# Minibinder interface with a transcriptional regulator

The target was a transcriptional regulator, or possibly one domain of it.

Target sequence: MLIGELSRRTDVHPHQLRYYESQGLLAPRRSAGGYREYTEDAVLIVTQIRQLLAAGLSTQEIRFLQPCVTGAAPDLEPCPEALTTLRARLGGLDAQIETLGRSRRALQEHIEATERRMPDRSRECEPSAVGSSG

Starting binder: SIMKERYDMTRFILKDVLGDLASEEEIEEGIKTVLEIAKEFFLNNEEVMNLASPVAERLEEELKAAQ

In silico complex, binder last:
């Protein structure tokens, strides 16, 4: 198939497919006319590249993993290096989640403090108290 | 290095779409737009790549309309 059909089947823009080729992730054949030709295997490879990019891997990490996760490796079992790379990436994501969680909690506290100072959020039934600001 | 990779992938896609239509300054402005959105919305690498294509196409339309 040509790049246009691969693009339609994978929902990946042709310019992105050319980027994958430039990074060594995708290796089309050359036709007699010089066109890029792809086999059915390219649909699987592109779909897996998308999934790994979405998981936060770089193109270099994906290139390192391709023999293990695309079925291109001589051994169909996952290699230990692939698992190590994936676990390191998961650890990085966990650290990002923790950092965002701290920021979210700090913002919640700020919102709550601001809400306590708003007149329309006050208890309207407290007029008998000697109202003091603060 | 993830930031360098995002720069390089975005630049590649923009130059591949725009070719000679865009100056280097216009390419850099497009890259800045993609990367700022990626940072603001916490985009993953697939989403950054998906953003680069429509940004490039919009810039292409603007440059052609200015001729």
């Amino acid at each position: 198939m040509l790049i246009g059909e691969l693009s339609r089947r994978t929902d990946v823009h042709p310019h992105q497919l050319r980027y994958y080729e430039s990074q060594g992730l995708l290796a089309p054949r050359r036709s007699a006319g010089g066109y890029r030709e792809y086999t059915e295997d390219a649909v699987l490879i592109v779909t897996q590249i998308r999934q790994l990019l979405a998981a936060g891997l770089s193109t270099q990490e994906i290139r390192f993993l391709q023999p293990c996760v695309t079925g291109a490796a001589p051994d169909l079992e996952p290699c230990p290096e692939a698992l190590t790379t994936l676990r390191a990436r998961l650890g990085g994501l966990d650290a990002q989640i923790e950092t965002l969680g701290r920021s979210r909690r700090a913002l919640q506290e700020h919102i709550e403090a601001t809400e306590r100072r708003m007149p329309d959020r006050s208890r309207e039934c407290e007029p008998s108290a000697v109202g003091s600001s603060g | 290095s993830i930031m360098k990779e995002r720069y390089d992938m975005t630049r590649f896609i923009l130059k591949d779409v725009l070719g000679d239509l865009a100056s280097e300054e216009e390419i850099e402005e497009g890259i800045k737009t993609v990367l700022e959105i990626a940072k603001e919305f916490f985009l993953n690498n697939e989403e950054v790549m998906n953003l680069a294509s429509p940004v490039a196409e919009r810039l292409e339309e603007e440059l052609k309309a200015a001729q």

All structures and outcomes here are computational predictions, and none has been tested experimentally.

## The binder's first and third helices

With F12D and E57F, the binder was predicted to bind the target less avidly. In helix 1, F12 had rested against target R18, Y19 and S22, whereas the short, charged aspartate found no lasting partner. In helix 3, E57 had hydrogen-bonded to target H13. F57 lay against target R50, L53 and A54 instead, as the binder adopted a different pose. The starting design remained the current lead.

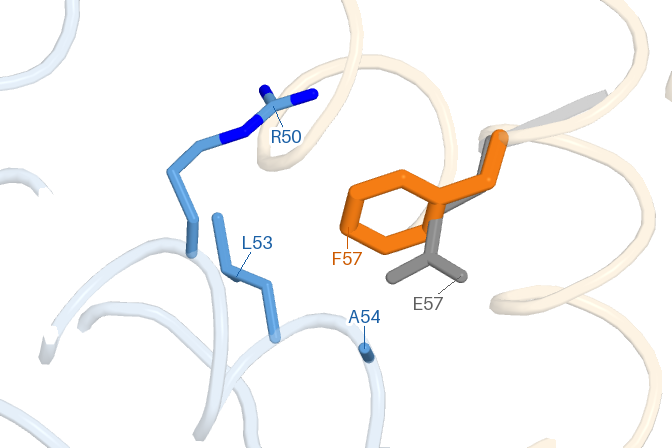
E57F beside target R50, L53 and A54, with the old binder laid onto the new pose, the old side chain gray, the new one orange and target residues blue. In every panel, a dashed line is a polar contact in that particular model; some don't hold up in repeat predictions, and the text doesn't count them.

The next variant carried E5K and E46Y, and its predicted binding was diminished. In helix 1, E5 had hydrogen-bonded to target T59, including its backbone, but lysine, a donor rather than an acceptor, only leaned on S58. In helix 3, Y46 reached target Q16 and the backbone of D11 while giving up the salt bridge to R50 and the contact with L53. Binder M49 also lost touch with target Y20. Neither mutation was kept.

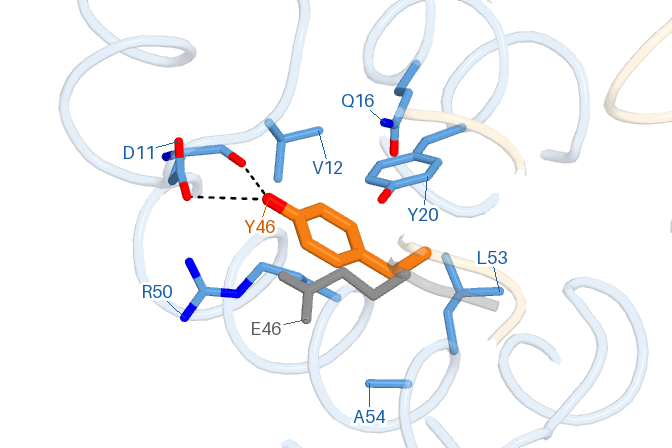
E46Y with target D11, Q16, R50, L53 and A54.

M9I with M49E was predicted to weaken binding. M9 in helix 1 had lain against target Y19, and M49 in helix 3 against Q16, Y19 and Y20. The variant could not be placed reliably, so its contacts were unknown. Flexible methionines fit well against aromatic rings, and a branched isoleucine or a charged glutamate may have been a poor substitute. The pair was dropped.

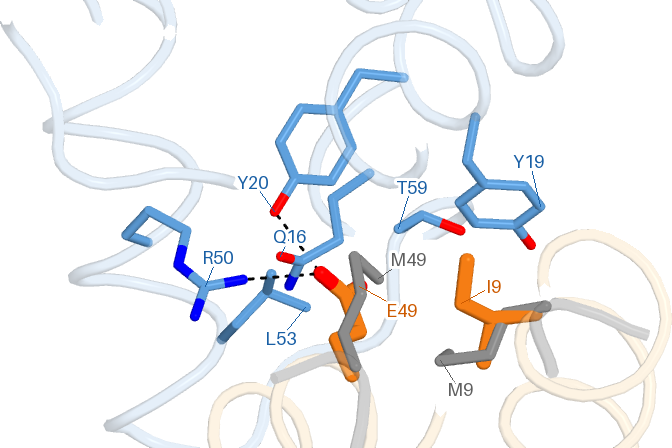
M9I and M49E near target Q16, Y19 and Y20.

The computed effect of E5D and F12M was strongly negative, and no dependable binding pose emerged. Although both mutations looked conservative, aspartate may have been too short to reach target T59, and methionine lacked the flat ring that F12 had set against target R18, Y19 and S22. The current lead stayed as it was.

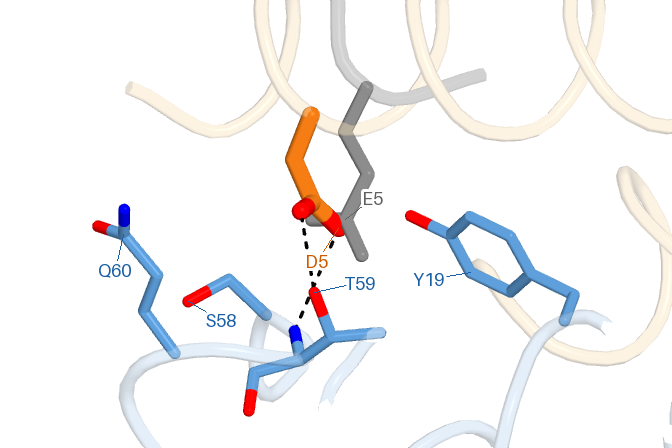
E5D near target S58, T59 and Q60.

## The connecting loop and neighboring helices

With F41Y and N45P, the binder was expected to bind more avidly. Position 41, in helix 2, had no persistent target contact with either ring. At the start of helix 3, proline gave up the asparagine's hydrogen bond to the target L57 backbone but nestled against L53 and G56. Proline is often favorable at the beginning of a helix and may have steadied this one, though its contribution was not separated from that of F41Y. This variant became the current lead.

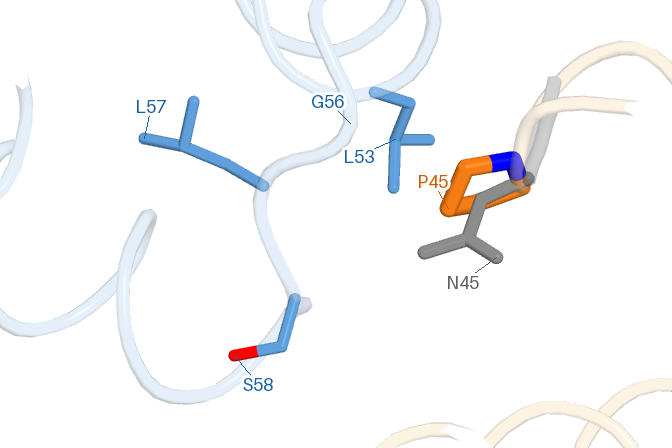
N45P with target L53, G56, L57 and S58.

Next came D16Y and N44K, which sharply diminished predicted binding. In helix 1, D16 had formed a hydrogen bond with target H15 and a salt bridge with R18, while N44 in the loop had hydrogen-bonded to the target A54 backbone. The variant's position on the target was uncertain. Replacing small polar groups with a bulky ring and a long cation plausibly disturbed both sites, and the pair was discarded.

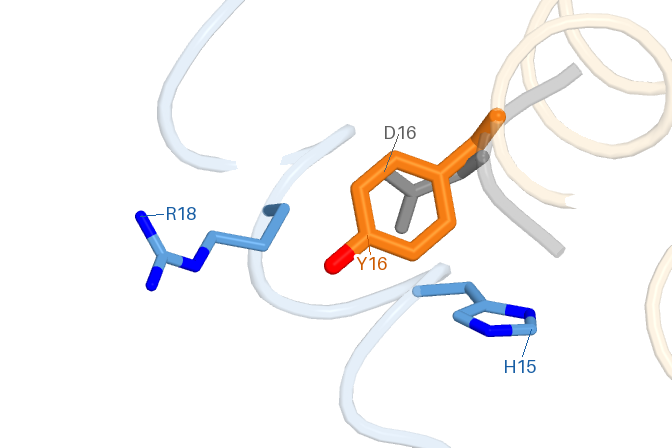
D16Y near target H15 and R18.

E5R with S53G was predicted to weaken binding greatly. Like lysine before it, arginine at position 5 touched target S58 but lost the hydrogen bonds to T59. S53 had only grazed target H13, so glycine removed little direct contact, although it may have loosened helix 3. Neither mutation was carried forward.

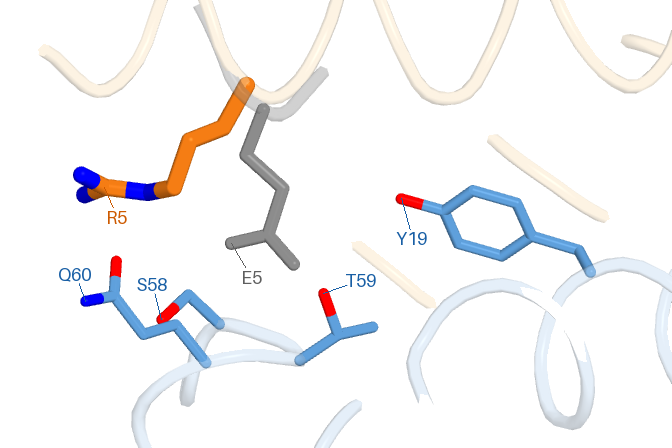
E5R near target S58, T59 and Q60.

The modelled effect of D16Q and E46W was about neutral. Q16 on the binder still touched target H15 but had lost the hydrogen bond to it and the salt bridge to R18. W46 exchanged the salt bridge to target R50 for broad contact with V12, Q16, R50, L53 and A54. The extra packing may have offset the lost polar interactions, or both mutations may have mattered little. The current lead was retained.

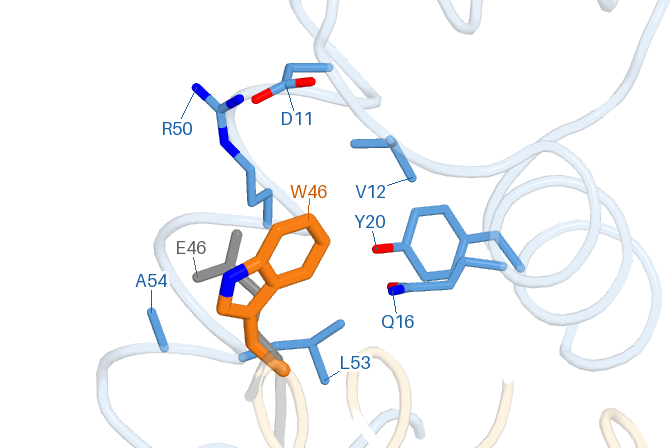
E46W with target V12, Q16, R50, L53 and A54.

With D16L and N44I, the binder was predicted to bind less avidly. L16 lay against target H15 and R18, and I44 against A54, but the hydrogen bonds and salt bridge of the original residues were gone. Binder E57 gained a contact with target H15, which was evidently not enough. Nonpolar contact seemed a poor replacement for polar pairing at one or both sites, and the variant was set aside.

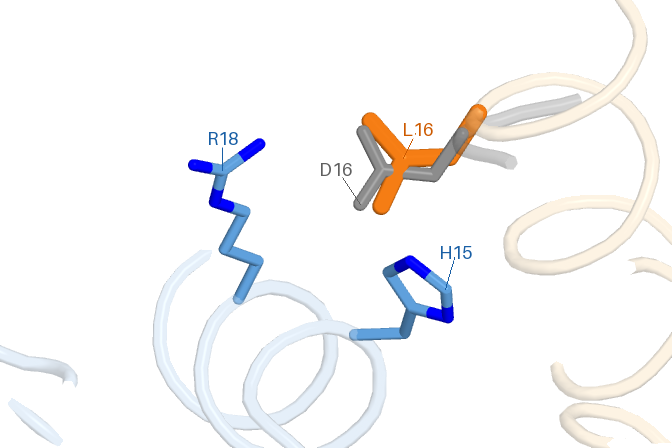
D16L beside target H15 and R18.

## The binder's N-terminus and the target's L53–A54 patch

The following variant combined I2R and E46L, and its predicted binding was enhanced. I2 had only brushed target R89. Arginine formed a salt bridge with target E61 and a hydrogen bond to the G56 backbone, despite bringing a positive charge near R89. L46 lost the salt bridge to target R50 but packed against R50, L53 and A54, a largely nonpolar surface suited to leucine. Either mutation could have supplied the gain, and both entered the current lead.

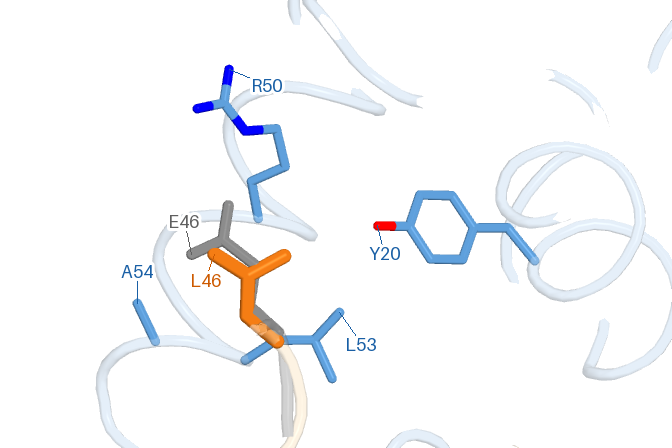
E46L with target R50, L53 and A54.

The reversion R2I, together with D16F, was predicted to weaken binding substantially. Isoleucine could not maintain the links to target E61 and G56. F16 still lay against target H15 and R18 but had no charge to pair with the arginine, and binder M49 lost a contact with target L53. Helix 1 had thus shed salt bridges in separate places, a likely reason for the decline. The current lead kept R2 and D16.

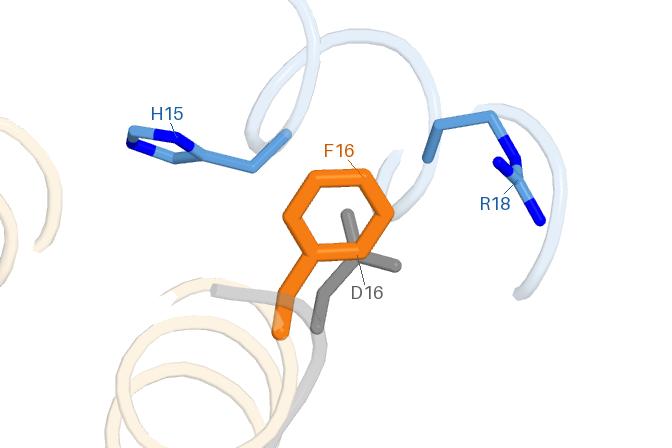
D16F beside target H15 and R18.

The computed effect of I13R and L46A was markedly negative, with no trustworthy pose for the variant. In helix 1, I13 had sat at the edge of target H15 and Q16, where a long, charged side chain may have been hard to accommodate. Alanine at position 46 would also have covered much less of target R50, L53 and A54 than leucine. Both mutations were rejected.

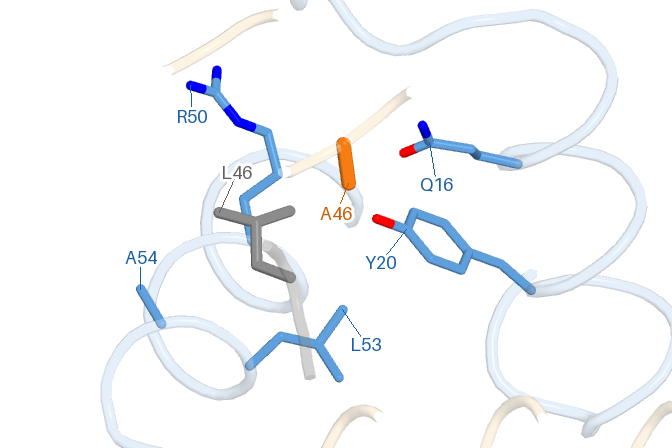
L46A near target R50, L53 and A54, with the variant laid onto the earlier design's pose.

## Around the target's H15, Q16 and R18

With N50D and P54A, both in helix 3, the binder was predicted to bind more avidly. D50 preserved the asparagine's hydrogen bond to target Q16 and added a salt bridge with target R50. Position 54 had no stable target contact before or after, but removing a proline from within a helix may have made the backbone more regular. The charge pair and the helix change were both plausible contributors, and this variant became the current lead.

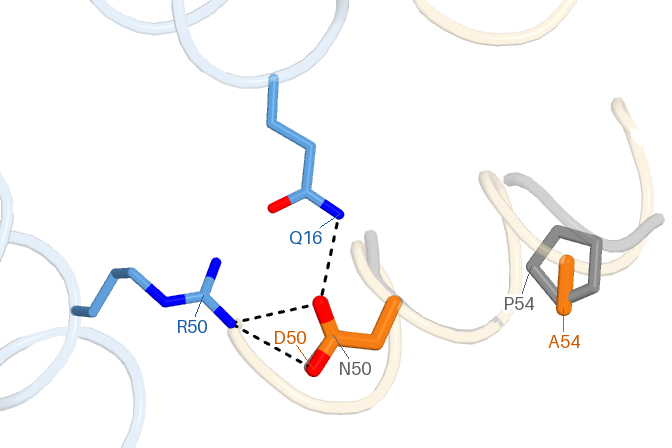
N50D and P54A, shown with target Q16 and R50.

A variant with D16E and I31V roughly preserved predicted binding. The longer glutamate still formed a salt bridge with target R18 and touched H15, suggesting some freedom in the length of this acidic side chain. Position 31, in helix 2, had no regular contact with the target in either form. The mutations were not adopted.

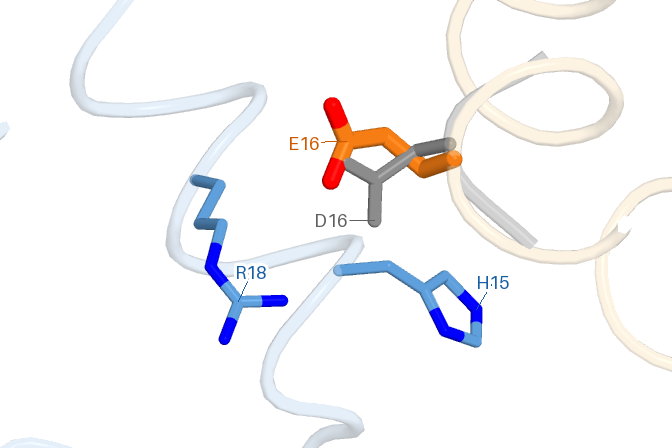
D16E beside target H15 and R18.

D16E with K64E was predicted to leave binding about unchanged. E16 again paired with target R18 and rested on H15, while the charge reversal late in helix 3 involved no sustained target contact. This supported the view that either acid could serve at position 16. The current lead continued with D16 and K64.

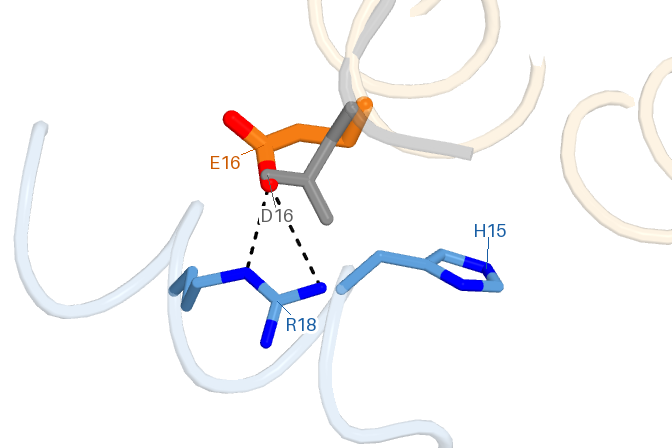
D16E with target H15 and R18, in the variant that also carried K64E.

## The target's Y19–Y20 surface and its surroundings

The modelled effect of F12I and I13Y was heavily negative. I12 touched target Y19 but no longer reached R18 or S22. Y13 spread across target H15, Q16 and Y19, where isoleucine had touched only H15. Meanwhile, binder D16 lost its contact with H15 and its salt bridge to R18, and binder M49 left target Y20. Moving the aromatic bulk along by one residue appeared to unsettle the neighboring interactions, and the variant was dropped.

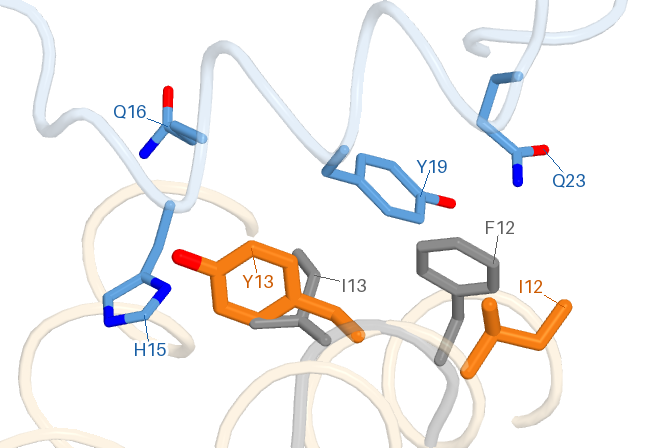
F12I and I13Y near target H15, Q16 and Y19, with the old binder laid onto the new pose.

With E5V and M49R, the binder was expected to bind far less avidly, and the prediction did not settle on a credible pose. Valine had no polar side-chain group to offer target T59. M49 had packed against target Q16, Y19 and Y20, with a backbone hydrogen bond to Q16. As with glutamate earlier, a charge may have been unwelcome in that spot, though neither substitution was tried alone. The current lead was unchanged.

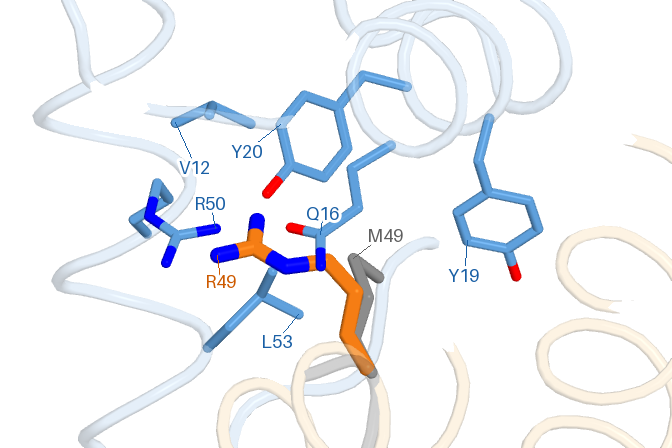
M49R near target Q16, Y19 and Y20, with the variant laid onto the earlier design's pose.

For L46Q with E57L, predicted binding was broadly preserved. Q46 maintained the packing against target R50, L53 and A54 and added hydrogen bonds to Q16 and Y20, suggesting that this position could accept a neutral polar residue. L57 lost the hydrogen bond to target H13 and only skimmed H13 and H15. A gain at one site might have masked a loss at the other, and neither mutation was taken up.

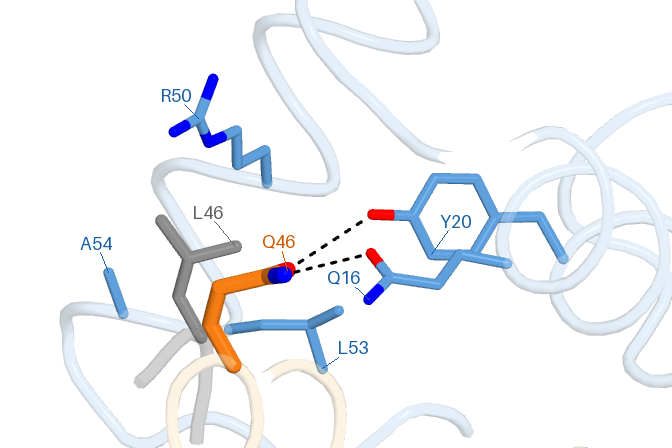
L46Q with target Q16, Y20, R50, L53 and A54.

F12A with L46V was predicted to weaken binding. A12 retained contact with target Y19 but fell short of R18 and S22. V46 touched the same target residues as leucine, although a shorter, beta-branched side chain is generally less comfortable in a helix. The contacts pointed more toward the missing phenylalanine ring, without isolating it, and the pair was not kept.

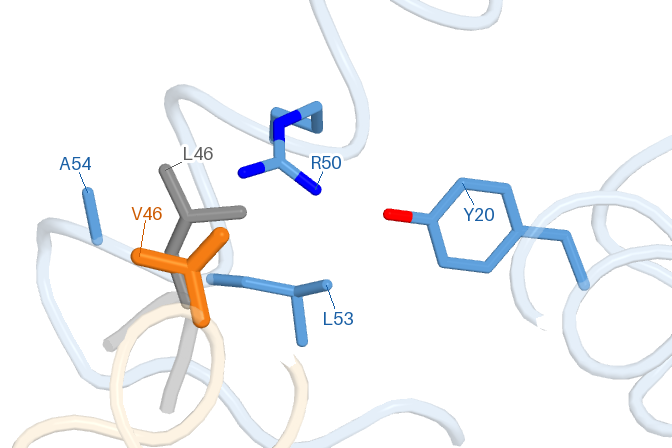
L46V with target R50, L53 and A54.

## What the predictions favored

The best design overall carried I2R, F41Y, N45P, E46L, N50D and P54A. It was predicted to bind far better than the starting binder, and its interface was modelled with confidence.

Final binder: SRMKERYDMTRFILKDVLGDLASEEEIEEGIKTVLEIAKEYFLNPLEVMDLASAVAERLEEELKAAQ

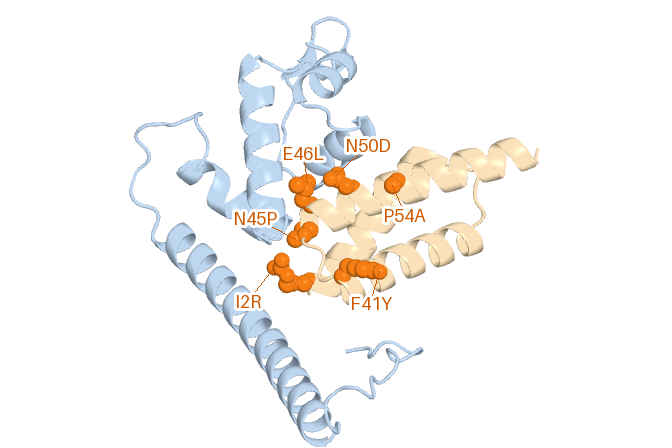
The whole final complex, with the target pale blue, the binder pale orange and side chains that differ from the start as orange spheres.

Because mutations came in pairs, the preferences at individual positions remained inferences. In helix 1, the predictions favored glutamate at binder position 5 to hydrogen-bond with target T59, and phenylalanine at 12 to span target R18, Y19 and S22. Every variant that replaced either fared worse. They also favored arginine at 2 beside target E61, and aspartate or glutamate at 16 opposite target R18. Methionines at 9 and 49 covered target Y19, with M49 extending to Q16 and Y20.

In the loop and helix 3, the favored arrangement had asparagine at 44 bonded to the target A54 backbone, proline at 45 against target L53 and G56, and aspartate at 50 linking target Q16 and R50. Position 46 was relatively permissive: leucine covered target R50, L53 and A54 in the best design, while glutamine and tryptophan appeared in variants with little predicted change.

The predictions argued against charges at binder position 49, bulky replacements at 13, nonpolar or aromatic residues at 16, and very short side chains at 46. Overall, they favored a binder that kept its fit around target Y19, covered the L53–A54 patch and placed complementary charges beside target R18, R50 and E61.